# Side-chain chemistry of a minibinder against dihydroneopterin triphosphate diphosphatase

This site on dihydroneopterin triphosphate diphosphatase from Pseudomonadota mixes clustered carboxylates and flexible basic side chains with aromatic rings and prolines. A binder must complement the charges and cover the nonpolar surfaces without stranding its own polar groups away from water. All structures and binding effects here are computational predictions, not experimental measurements.

Target sequence: MNTSPLTPHPSFSYKRPESVLVVIYTRHGEVLRLRRRVPADFWQSVTGSLLDNETPRQAALREVREETGFLADHGLTDSGVVNRYPIHKAWRAKFAAGTMENVEHVFSWSLPAIDAVRLDPYEHTEYRWLPRDEAIAFASSRTDREAILKLVPEGVRGEG

Starting binder, 93 residues: MLVWYTKAERKERIEEFLRDNNIPREDFTLKSFVEAMNDEKVQLKYIDPFLGDFEHPEPEYLEKFKVYDKKTGREVSLLEFIERLHEDYEAAQ

Folding the sequences together gives this model.
């Protein structure tokens, strides 16, 4: 839990059925897309399950740091959007018996401009900054696409 | 409750998986995962750490990928392949 990088105990623990999704975007409507290493060609926002004793906000901060290297938290906003979906039978063994549903808290992370991303190479192979509407079309999952649509402002007026 | 993975713990398990299966880090891909899981010597315990959080709300995305399942001799979806691996793991416990 603390800042120590190493945990000596066994790695096989039940997951919390509670996660975060963090849509990262700039004031110009550019949206961060992260390409998963497995499966190939799956593009996403920052995501991850809560650890023990974490709030959704704490998990969002940790996941953004881990997956992008971004540290400043003044752009992080709890959107109030909560997605609930069934846990597919293929994944249920990861959770305590009787766990049937995941609860996903949606956040946004606003930046003033495009910034360099430090990927976690075990999670993602590539990143792109895409305009809002392209990012929506490019998103591999429904909840991610819906989050971008809801949370990322439409672009500047067409006079630009 | 001690059921949570940290990213460091998952990465360590992925590195162990890659080492145990002679997969170079740059070749950590869907193809190498499927090949390793089709090898009867590979322990099924690695499927969860390797795949991470695939409890995505759209498991249909995994149905798009066709893979060869050596054990059954059939081409199946990635989702079907993962489901069989999980079933075999549970049966072996």
């Amino acid at each position: 839990m603390n800042t120590s990088p190493l945990t000596p105990h066994p790695s096989f623990s039940y997951k919390r059925p509670e996660s975060v999704l963090v849509v990262i975007y700039t004031r110009h409507g550019e949206v961060l897309r992260l390409r998963r290493r497995v499966p190939a060609d799956f593009w996403q926002s920052v995501t991850g399950s809560l650890l023990d004793n974490e709030t959704p906000r704490q998990a969002a901060l940790r996941e953004v740091r881990e997956e992008t290297g971004f540290l400043a938290d003044h752009g992080l906003t709890d959107s109030g959007v909560v997605n609930r979906y069934p846990i597919h039978k293929a994944w249920r063994a990861k959770f305590a018996a009787g766990t049937m549903e995941n609860v996903e808290h949606v956040f946004s992370w606003s930046l003033p401009a495009i910034d360099a991303v430090r990927l976690d190479p075990y999670e993602h192979t590539e990143y792109r900054w895409l305009p809002r509407d392209e990012a929506i079309a490019f998103a591999s999952s429904r909840t991610d696409r819906e989050a971008i649509l809801k949370l990322v402002p439409e672009g500047v007026r067409g006079e630009g | 409750m001690l059921v949570w993975y940290t990213k460091a713990e998952r990465k360590e398990r992925i590195e162990e998986f890659l080492r145990d299966n002679n997969i170079p880090r740059e070749d950590f891909t869907l193809k190498s995962f499927v090949e390793a899981m089709n090898d009867e010597k590979v322990q099924l315990k690695y499927i969860d750490p390797f795949l991470g959080d695939f409890e995505h709300p759209e498991p249909e995305y995994l149905e798009k990928f066709k893979v060869y399942d050596k054990k059954t001799g059939r081409e199946v979806s990635l989702l079907e392949f993962i489901e069989r691996l999980h079933e075999d793991y549970e049966a072996a416990q």

Every mutation is in the binder. Each variant is compared with its parent, the best design up to that point.

## 1. Glutamate 58 to glutamine

Changing glutamate 58 to glutamine is expected to hurt. The parent's loop residue Glu58 lies against target Ser141 and Arg142 and hydrogen-bonds to the latter's backbone. Glutamine keeps the size but not the charge, suggesting that charge matters, although the variant cannot be placed reliably.

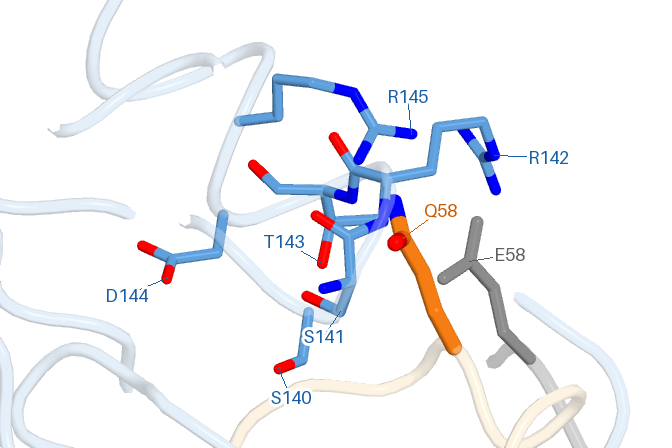
Glutamate 58 (gray) to glutamine (orange), overlaid on the parent's pose near target Ser141 and Arg142 (blue). Here and below, any dashes link polar atoms that lie close in one sampled model; some don't hold up in repeat predictions, and the text doesn't count them.

## 2. Phenylalanine 54 to proline

With phenylalanine 54 to proline, the design is predicted to bind far more weakly. Binder Phe54, in helix 3, covers target Val38 and Pro39. No dependable complex emerges; proline may both remove that packing and disrupt the helix.

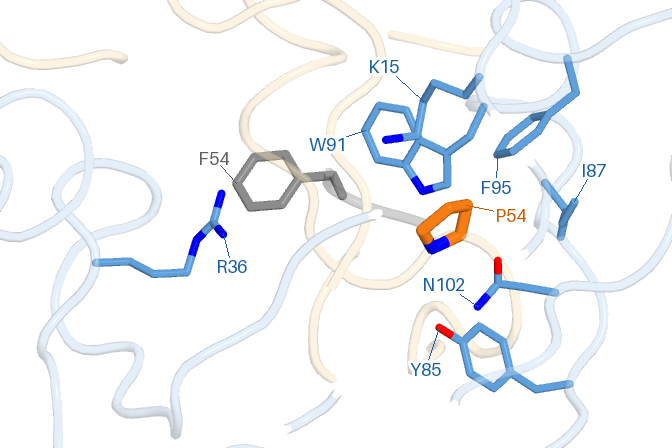
Phenylalanine 54 to proline, overlaid on the parent's pose with target Arg36, Tyr85 and Trp91.

## 3. Glutamate 58 to tryptophan

The glutamate 58 to tryptophan variant is predicted to bind much worse. Its placement is uncertain, but a bulky neutral ring probably makes a poor substitute for a carboxylate beside target Arg142.

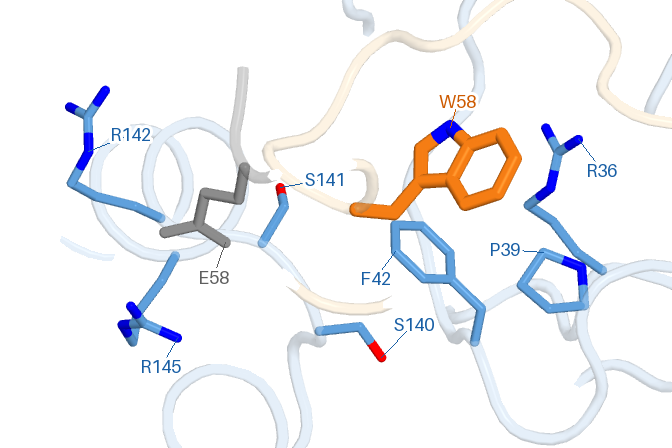
Glutamate 58 to tryptophan, overlaid on the parent's pose with target Phe42, Ser141 and Arg142.

## 4. Valine 3 to glutamate, arginine 13 to asparagine

Together, valine 3 to glutamate and arginine 13 to asparagine are expected to hurt. Neither original residue, in the opening loop and helix 1 respectively, consistently touches the target. The variant has no reliable pose, and contacts do not explain the result.

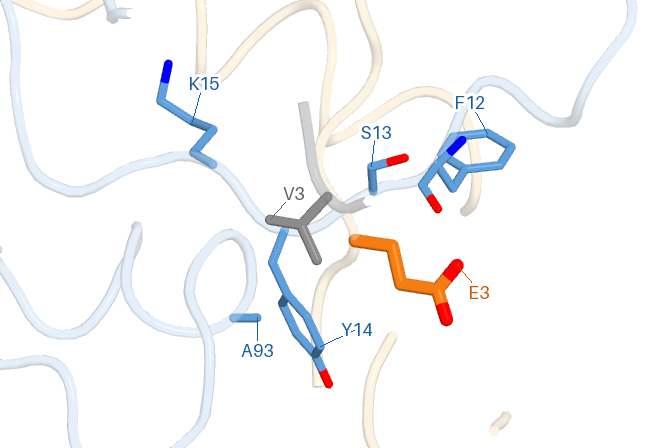
Valine 3 to glutamate, overlaid on the parent's pose near target Phe12, Ser13 and Tyr14.

## 5. Glutamate 58 to aspartate, leucine 79 to phenylalanine

Pairing glutamate 58 to aspartate with leucine 79 to phenylalanine is expected to hurt badly. The shorter acid may not reach the backbone of target Arg142, while the ring may crowd the spot where helix 5 meets target His88. The geometry is uncertain, and either mutation could be responsible.

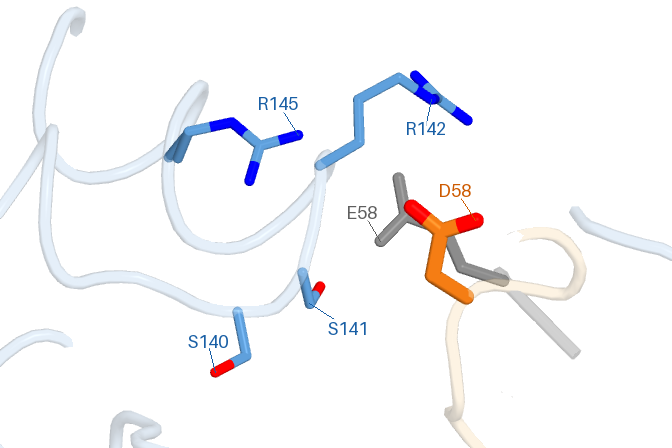
Glutamate 58 to aspartate, with target Ser141, Arg142 and Arg145.

## 6. Methionine 1 to valine, leucine 79 to glutamine

A variant with methionine 1 to valine and leucine 79 to glutamine is predicted to bind far worse. Binder Met1 has no stable partner, so losing leucine's nonpolar contact with target His88 is the likelier cause. No trustworthy pose confirms this.

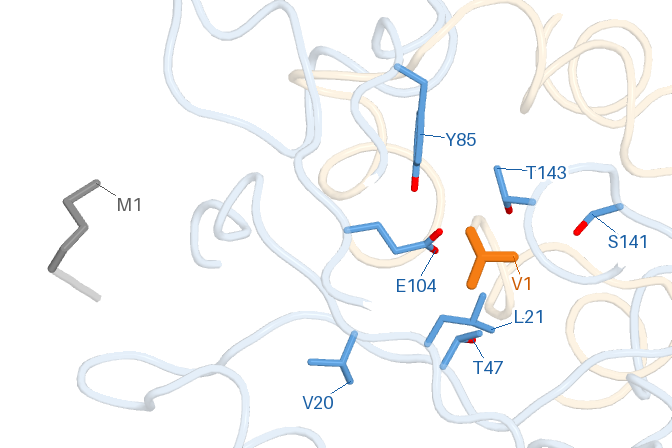
Methionine 1 to valine, overlaid on the parent's pose with target Val20, Leu21 and Tyr85.

## 7. Arginine 25 to leucine

With arginine 25 to leucine, the design is predicted to bind far more tightly. The loop arginine rests on target Tyr122 and hydrogen-bonds to it. Leucine instead nestles against target Arg37, Pro121 and Tyr122, with a backbone hydrogen bond to Arg37.

A compact hydrocarbon plausibly suits these rings and arginine's aliphatic stem, outweighing the contacts that helix 5 loses with target His88 and Ala90. This variant becomes the parent.

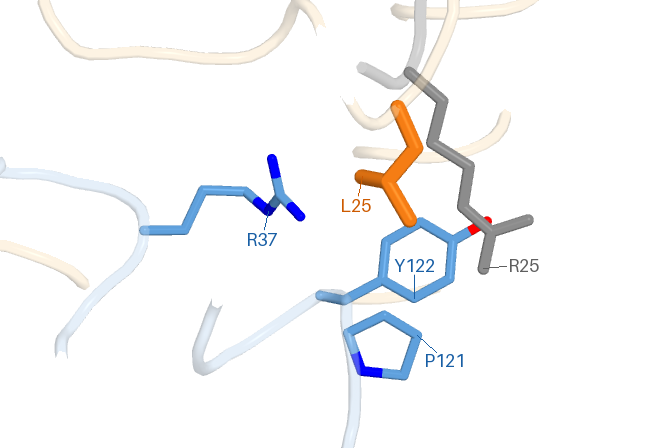
Arginine 25 to leucine, with target Arg37, Pro121 and Tyr122.

## 8. Glycine 52 to aspartate, proline 57 to isoleucine

Combining glycine 52 to aspartate with proline 57 to isoleucine is expected to help greatly. In helix 3, glycine only grazes target Lys94, whereas aspartate forms salt bridges with target Lys15 and Lys94. In the following loop, proline's contact with target Tyr85 gives way to isoleucine packing against target Arg36, Pro39 and Phe42.

Binder Val3 also gains contacts with target Ser13, Tyr14 and Lys94, though others are lost, including binder Ile82 against target Trp91. Charge pairing and nonpolar burial may both contribute, and both mutations carry forward.

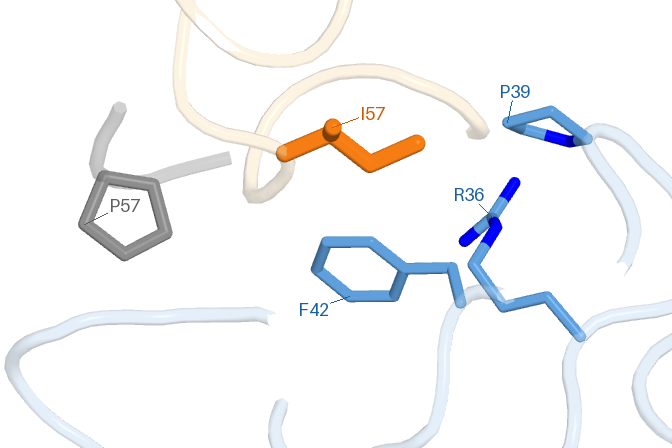
Proline 57 to isoleucine, with the old binder overlaid on the new pose beside target Arg36, Pro39 and Phe42.

## 9. Leucine 30 to arginine, glutamate 90 to proline

The variant carrying leucine 30 to arginine and glutamate 90 to proline is predicted to bind much more weakly. Leucine in helix 2 sits against target Val38, while arginine merely skims that nonpolar patch. Proline loses a faint contact with target Ala93 and may distort helix 5.

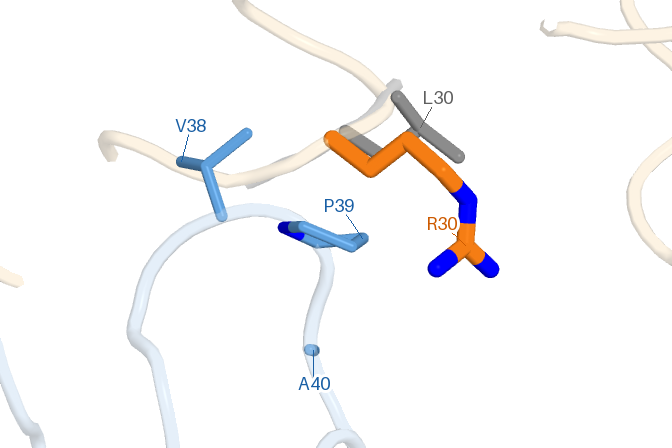
Leucine 30 to arginine, with target Val38, Pro39 and Ala40.

## 10. Valine 3 to tyrosine, leucine 25 to glutamate

Valine 3 to tyrosine plus leucine 25 to glutamate is expected to hurt severely. Tyrosine shifts from valine's site at target Phe12, Ser13 and Tyr14 toward His9 and Ser11. Glutamate keeps the backbone bond to target Arg37 but stops packing against it and Tyr122, consistent with a preference for hydrocarbon there.

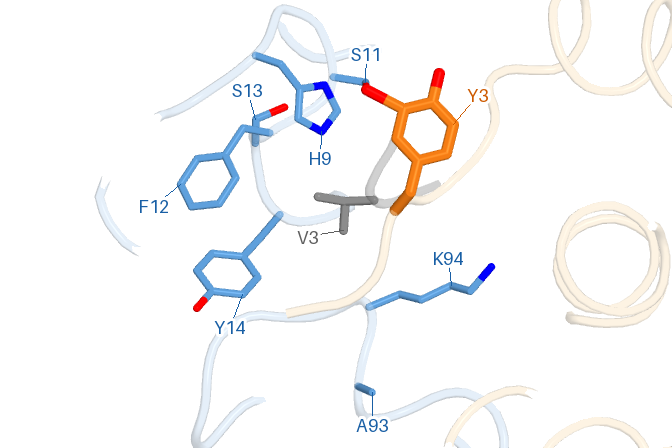
Valine 3 to tyrosine, with target His9, Ser11 and Lys94.

## 11. Aspartate 52 to threonine

On its own, aspartate 52 to threonine is expected to hurt. The salt bridges to target Lys15 and Lys94 vanish, and threonine finds no lasting partner. This supports a role for the negative charge, although other contacts also disappear, including binder Lys11's bridge to target Asp120.

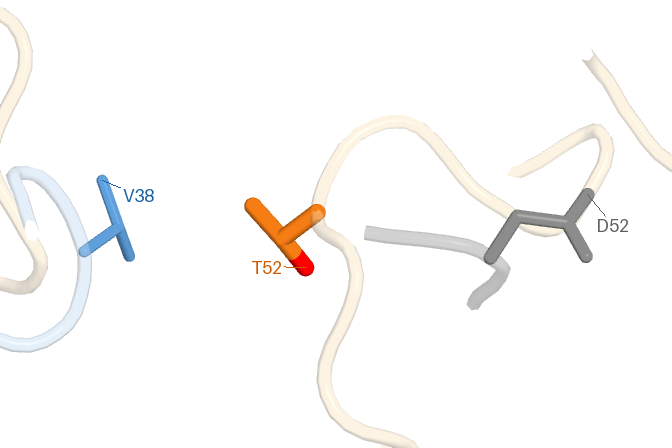
Aspartate 52 to threonine, with the old binder overlaid on the new pose and target Val38 drawn.

## 12. Aspartate 48 to phenylalanine, phenylalanine 54 to leucine

Aspartate 48 to phenylalanine with phenylalanine 54 to leucine leaves predicted binding about the same. Within helix 3, position 48 gives up its bonds to target Lys94, and Leu54 only brushes target Val38 and Pro39. New contacts may compensate: binder Glu55 pairs with target Lys94, and binder Leu30 reaches target Pro39. Neither mutation is kept.

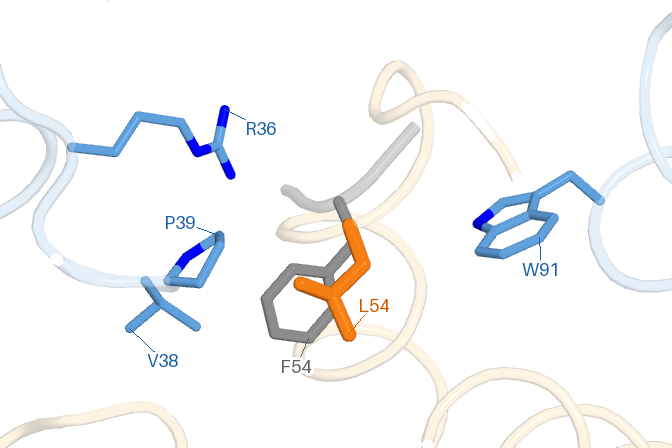
Phenylalanine 54 to leucine, with target Arg36, Val38, Pro39 and Trp91.

## 13. Threonine 29 to isoleucine, proline 59 to histidine

With threonine 29 to isoleucine and proline 59 to histidine, the design is predicted to bind worse. Loop position 29 stays marginal near target Val38, and position 59 in helix 4 still meets target His88. These similar contacts offer no clear explanation.

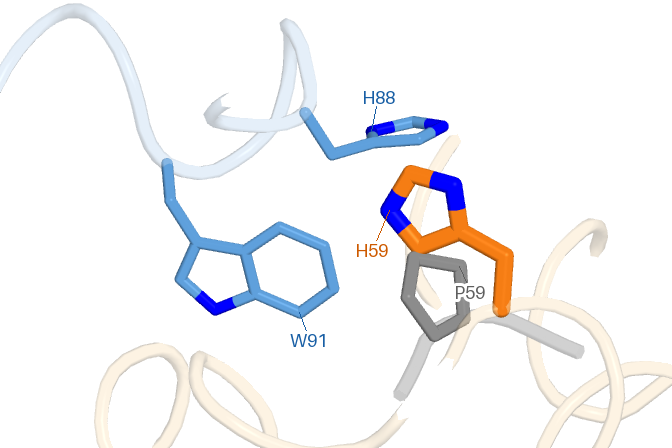
Proline 59 to histidine, with target His88 and Trp91.

## 14. Leucine 2 to valine, leucine 25 to isoleucine

Little change is expected from leucine 2 to valine and leucine 25 to isoleucine. Valine loses touch with target Phe12, but isoleucine preserves the contacts with target Arg37, Pro121 and Tyr122, suggesting that either isomer fits. The parent stays.

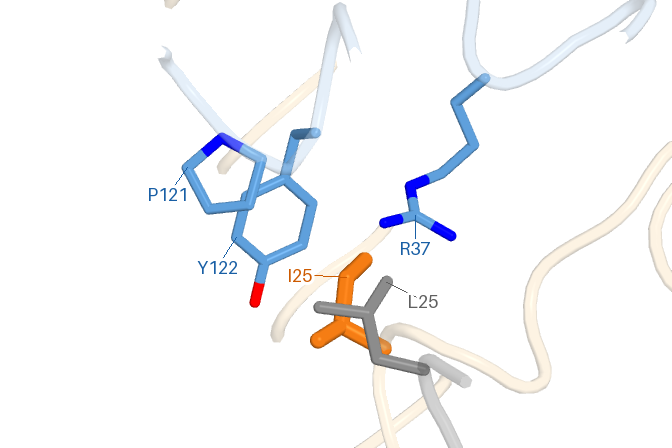
Leucine 25 to isoleucine, with target Arg37, Pro121 and Tyr122.

## 15. Aspartate 52 to arginine, leucine 79 to proline

A design with aspartate 52 to arginine and leucine 79 to proline is predicted to bind far more weakly. Charge reversal removes the bridges to target Lys15 and Lys94 and probably repels them. Proline still touches target Trp91, as the parent's leucine does, but may kink helix 5.

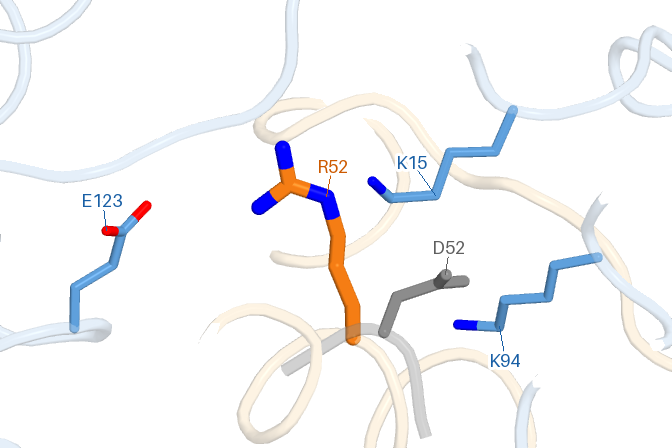
Aspartate 52 to arginine, with target Lys15, Lys94 and Glu123.

## 16. Valine 3 to leucine, leucine 25 to alanine

Making both valine 3 to leucine and leucine 25 to alanine is expected to hurt. Binder Leu3 retains target Tyr14 and Lys94 but releases Ser11 through Ser13. Alanine still touches target Tyr122 yet seems too short to cover Arg37 and Pro121.

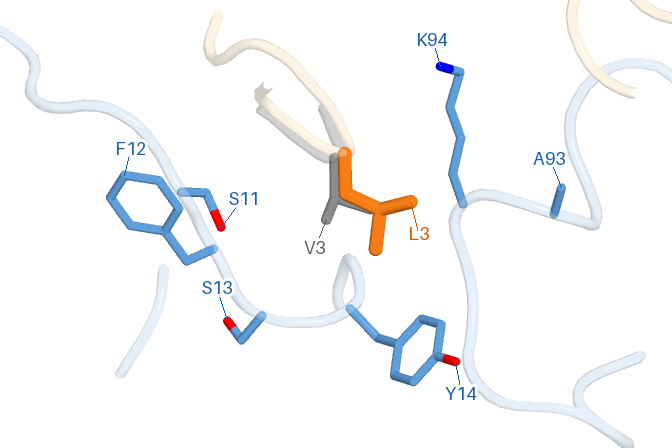
Valine 3 to leucine, with target Ser11, Tyr14 and Lys94.

## 17. Lysine 7 to isoleucine, tyrosine 61 to phenylalanine

The variant with lysine 7 to isoleucine and tyrosine 61 to phenylalanine is predicted to bind more weakly. Lysine in helix 1 bridges target Glu63 and Glu67 and bonds to Thr47's backbone; isoleucine just rests against target Glu66. In helix 4, phenylalanine keeps tyrosine's packing but lacks its hydrogen bond to the backbone of target Asp41. Either polar loss could matter.

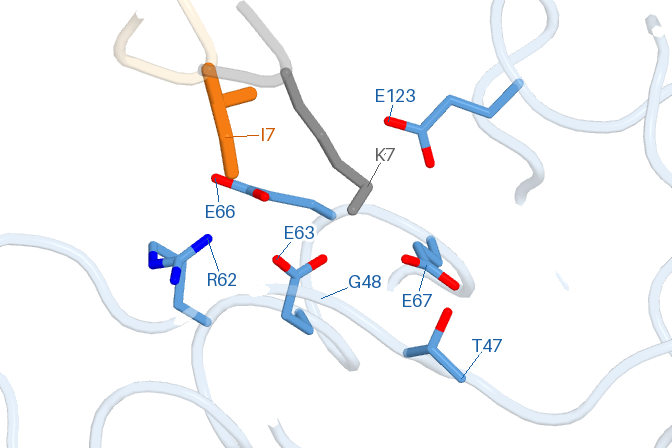
Lysine 7 to isoleucine, with target Thr47, Glu63, Glu66 and Glu67.

## 18. Aspartate 53 to threonine, phenylalanine 65 to isoleucine

With aspartate 53 to threonine and phenylalanine 65 to isoleucine, the design is predicted to bind better. Threonine in helix 3 gives up a salt bridge to target Arg36, keeps the backbone bond, and adds packing against target Val38, perhaps through its methyl group. Loop position 65 stays on target Pro39.

Elsewhere, binder Ile82 regains target Trp91 and binder Glu87 pairs with target Lys89, while binder Val3 sheds contacts. Neither mutation can be credited alone, and both are kept.

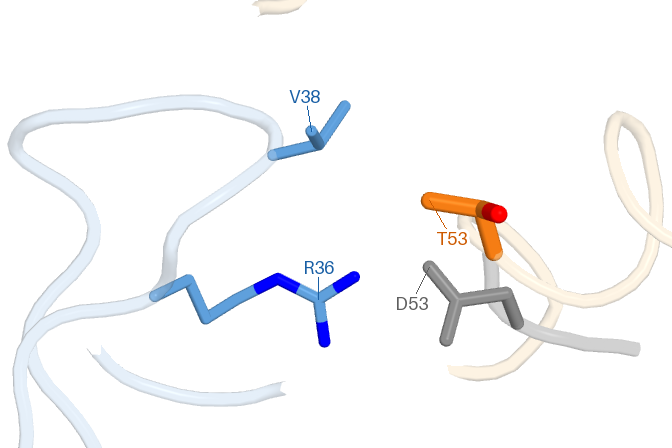
Aspartate 53 to threonine, with target Arg36 and Val38.

## What the predictions favor

Variant 18 is the best overall and is predicted to bind far more tightly than the start. It carries Leu25, Asp52, Thr53, Ile57 and Ile65.

Final sequence: MLVWYTKAERKERIEEFLRDNNIPLEDFTLKSFVEAMNDEKVQLKYIDPFLDTFEHIEPEYLEKIKVYDKKTGREVSLLEFIERLHEDYEAAQ

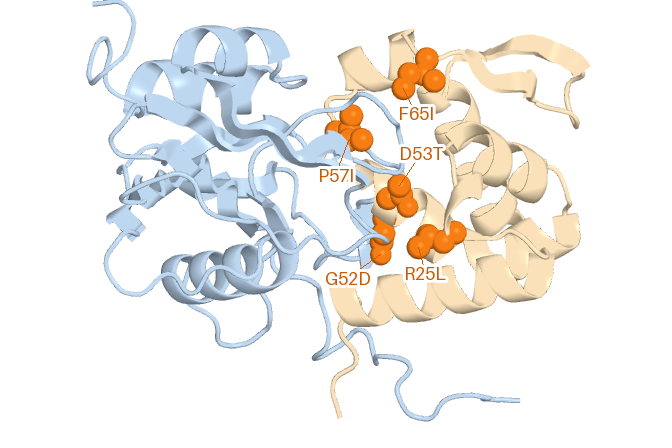
The final complex, with the target pale blue, the binder pale orange and side chains that differ from the start as orange spheres.

The predictions most clearly favor leucine or isoleucine at binder position 25, against target Arg37, Pro121 and Tyr122; aspartate at 52, near target Lys94; and glutamate at 58, beside target Arg142. They also favor largely nonpolar cover over target Val38, Pro39 and Phe42, supplied by binder residues including Leu30, Thr53, Phe54, Ile57 and Ile65. Binder Lys7, facing the target's glutamates, and Leu79, near target His88, look worth keeping, though that evidence comes from paired mutations.

The predictions argue against charged or very small side chains at position 25, charge on the target's Val38 patch, removing the acids at 52 and 58, and new prolines within the binder's helices.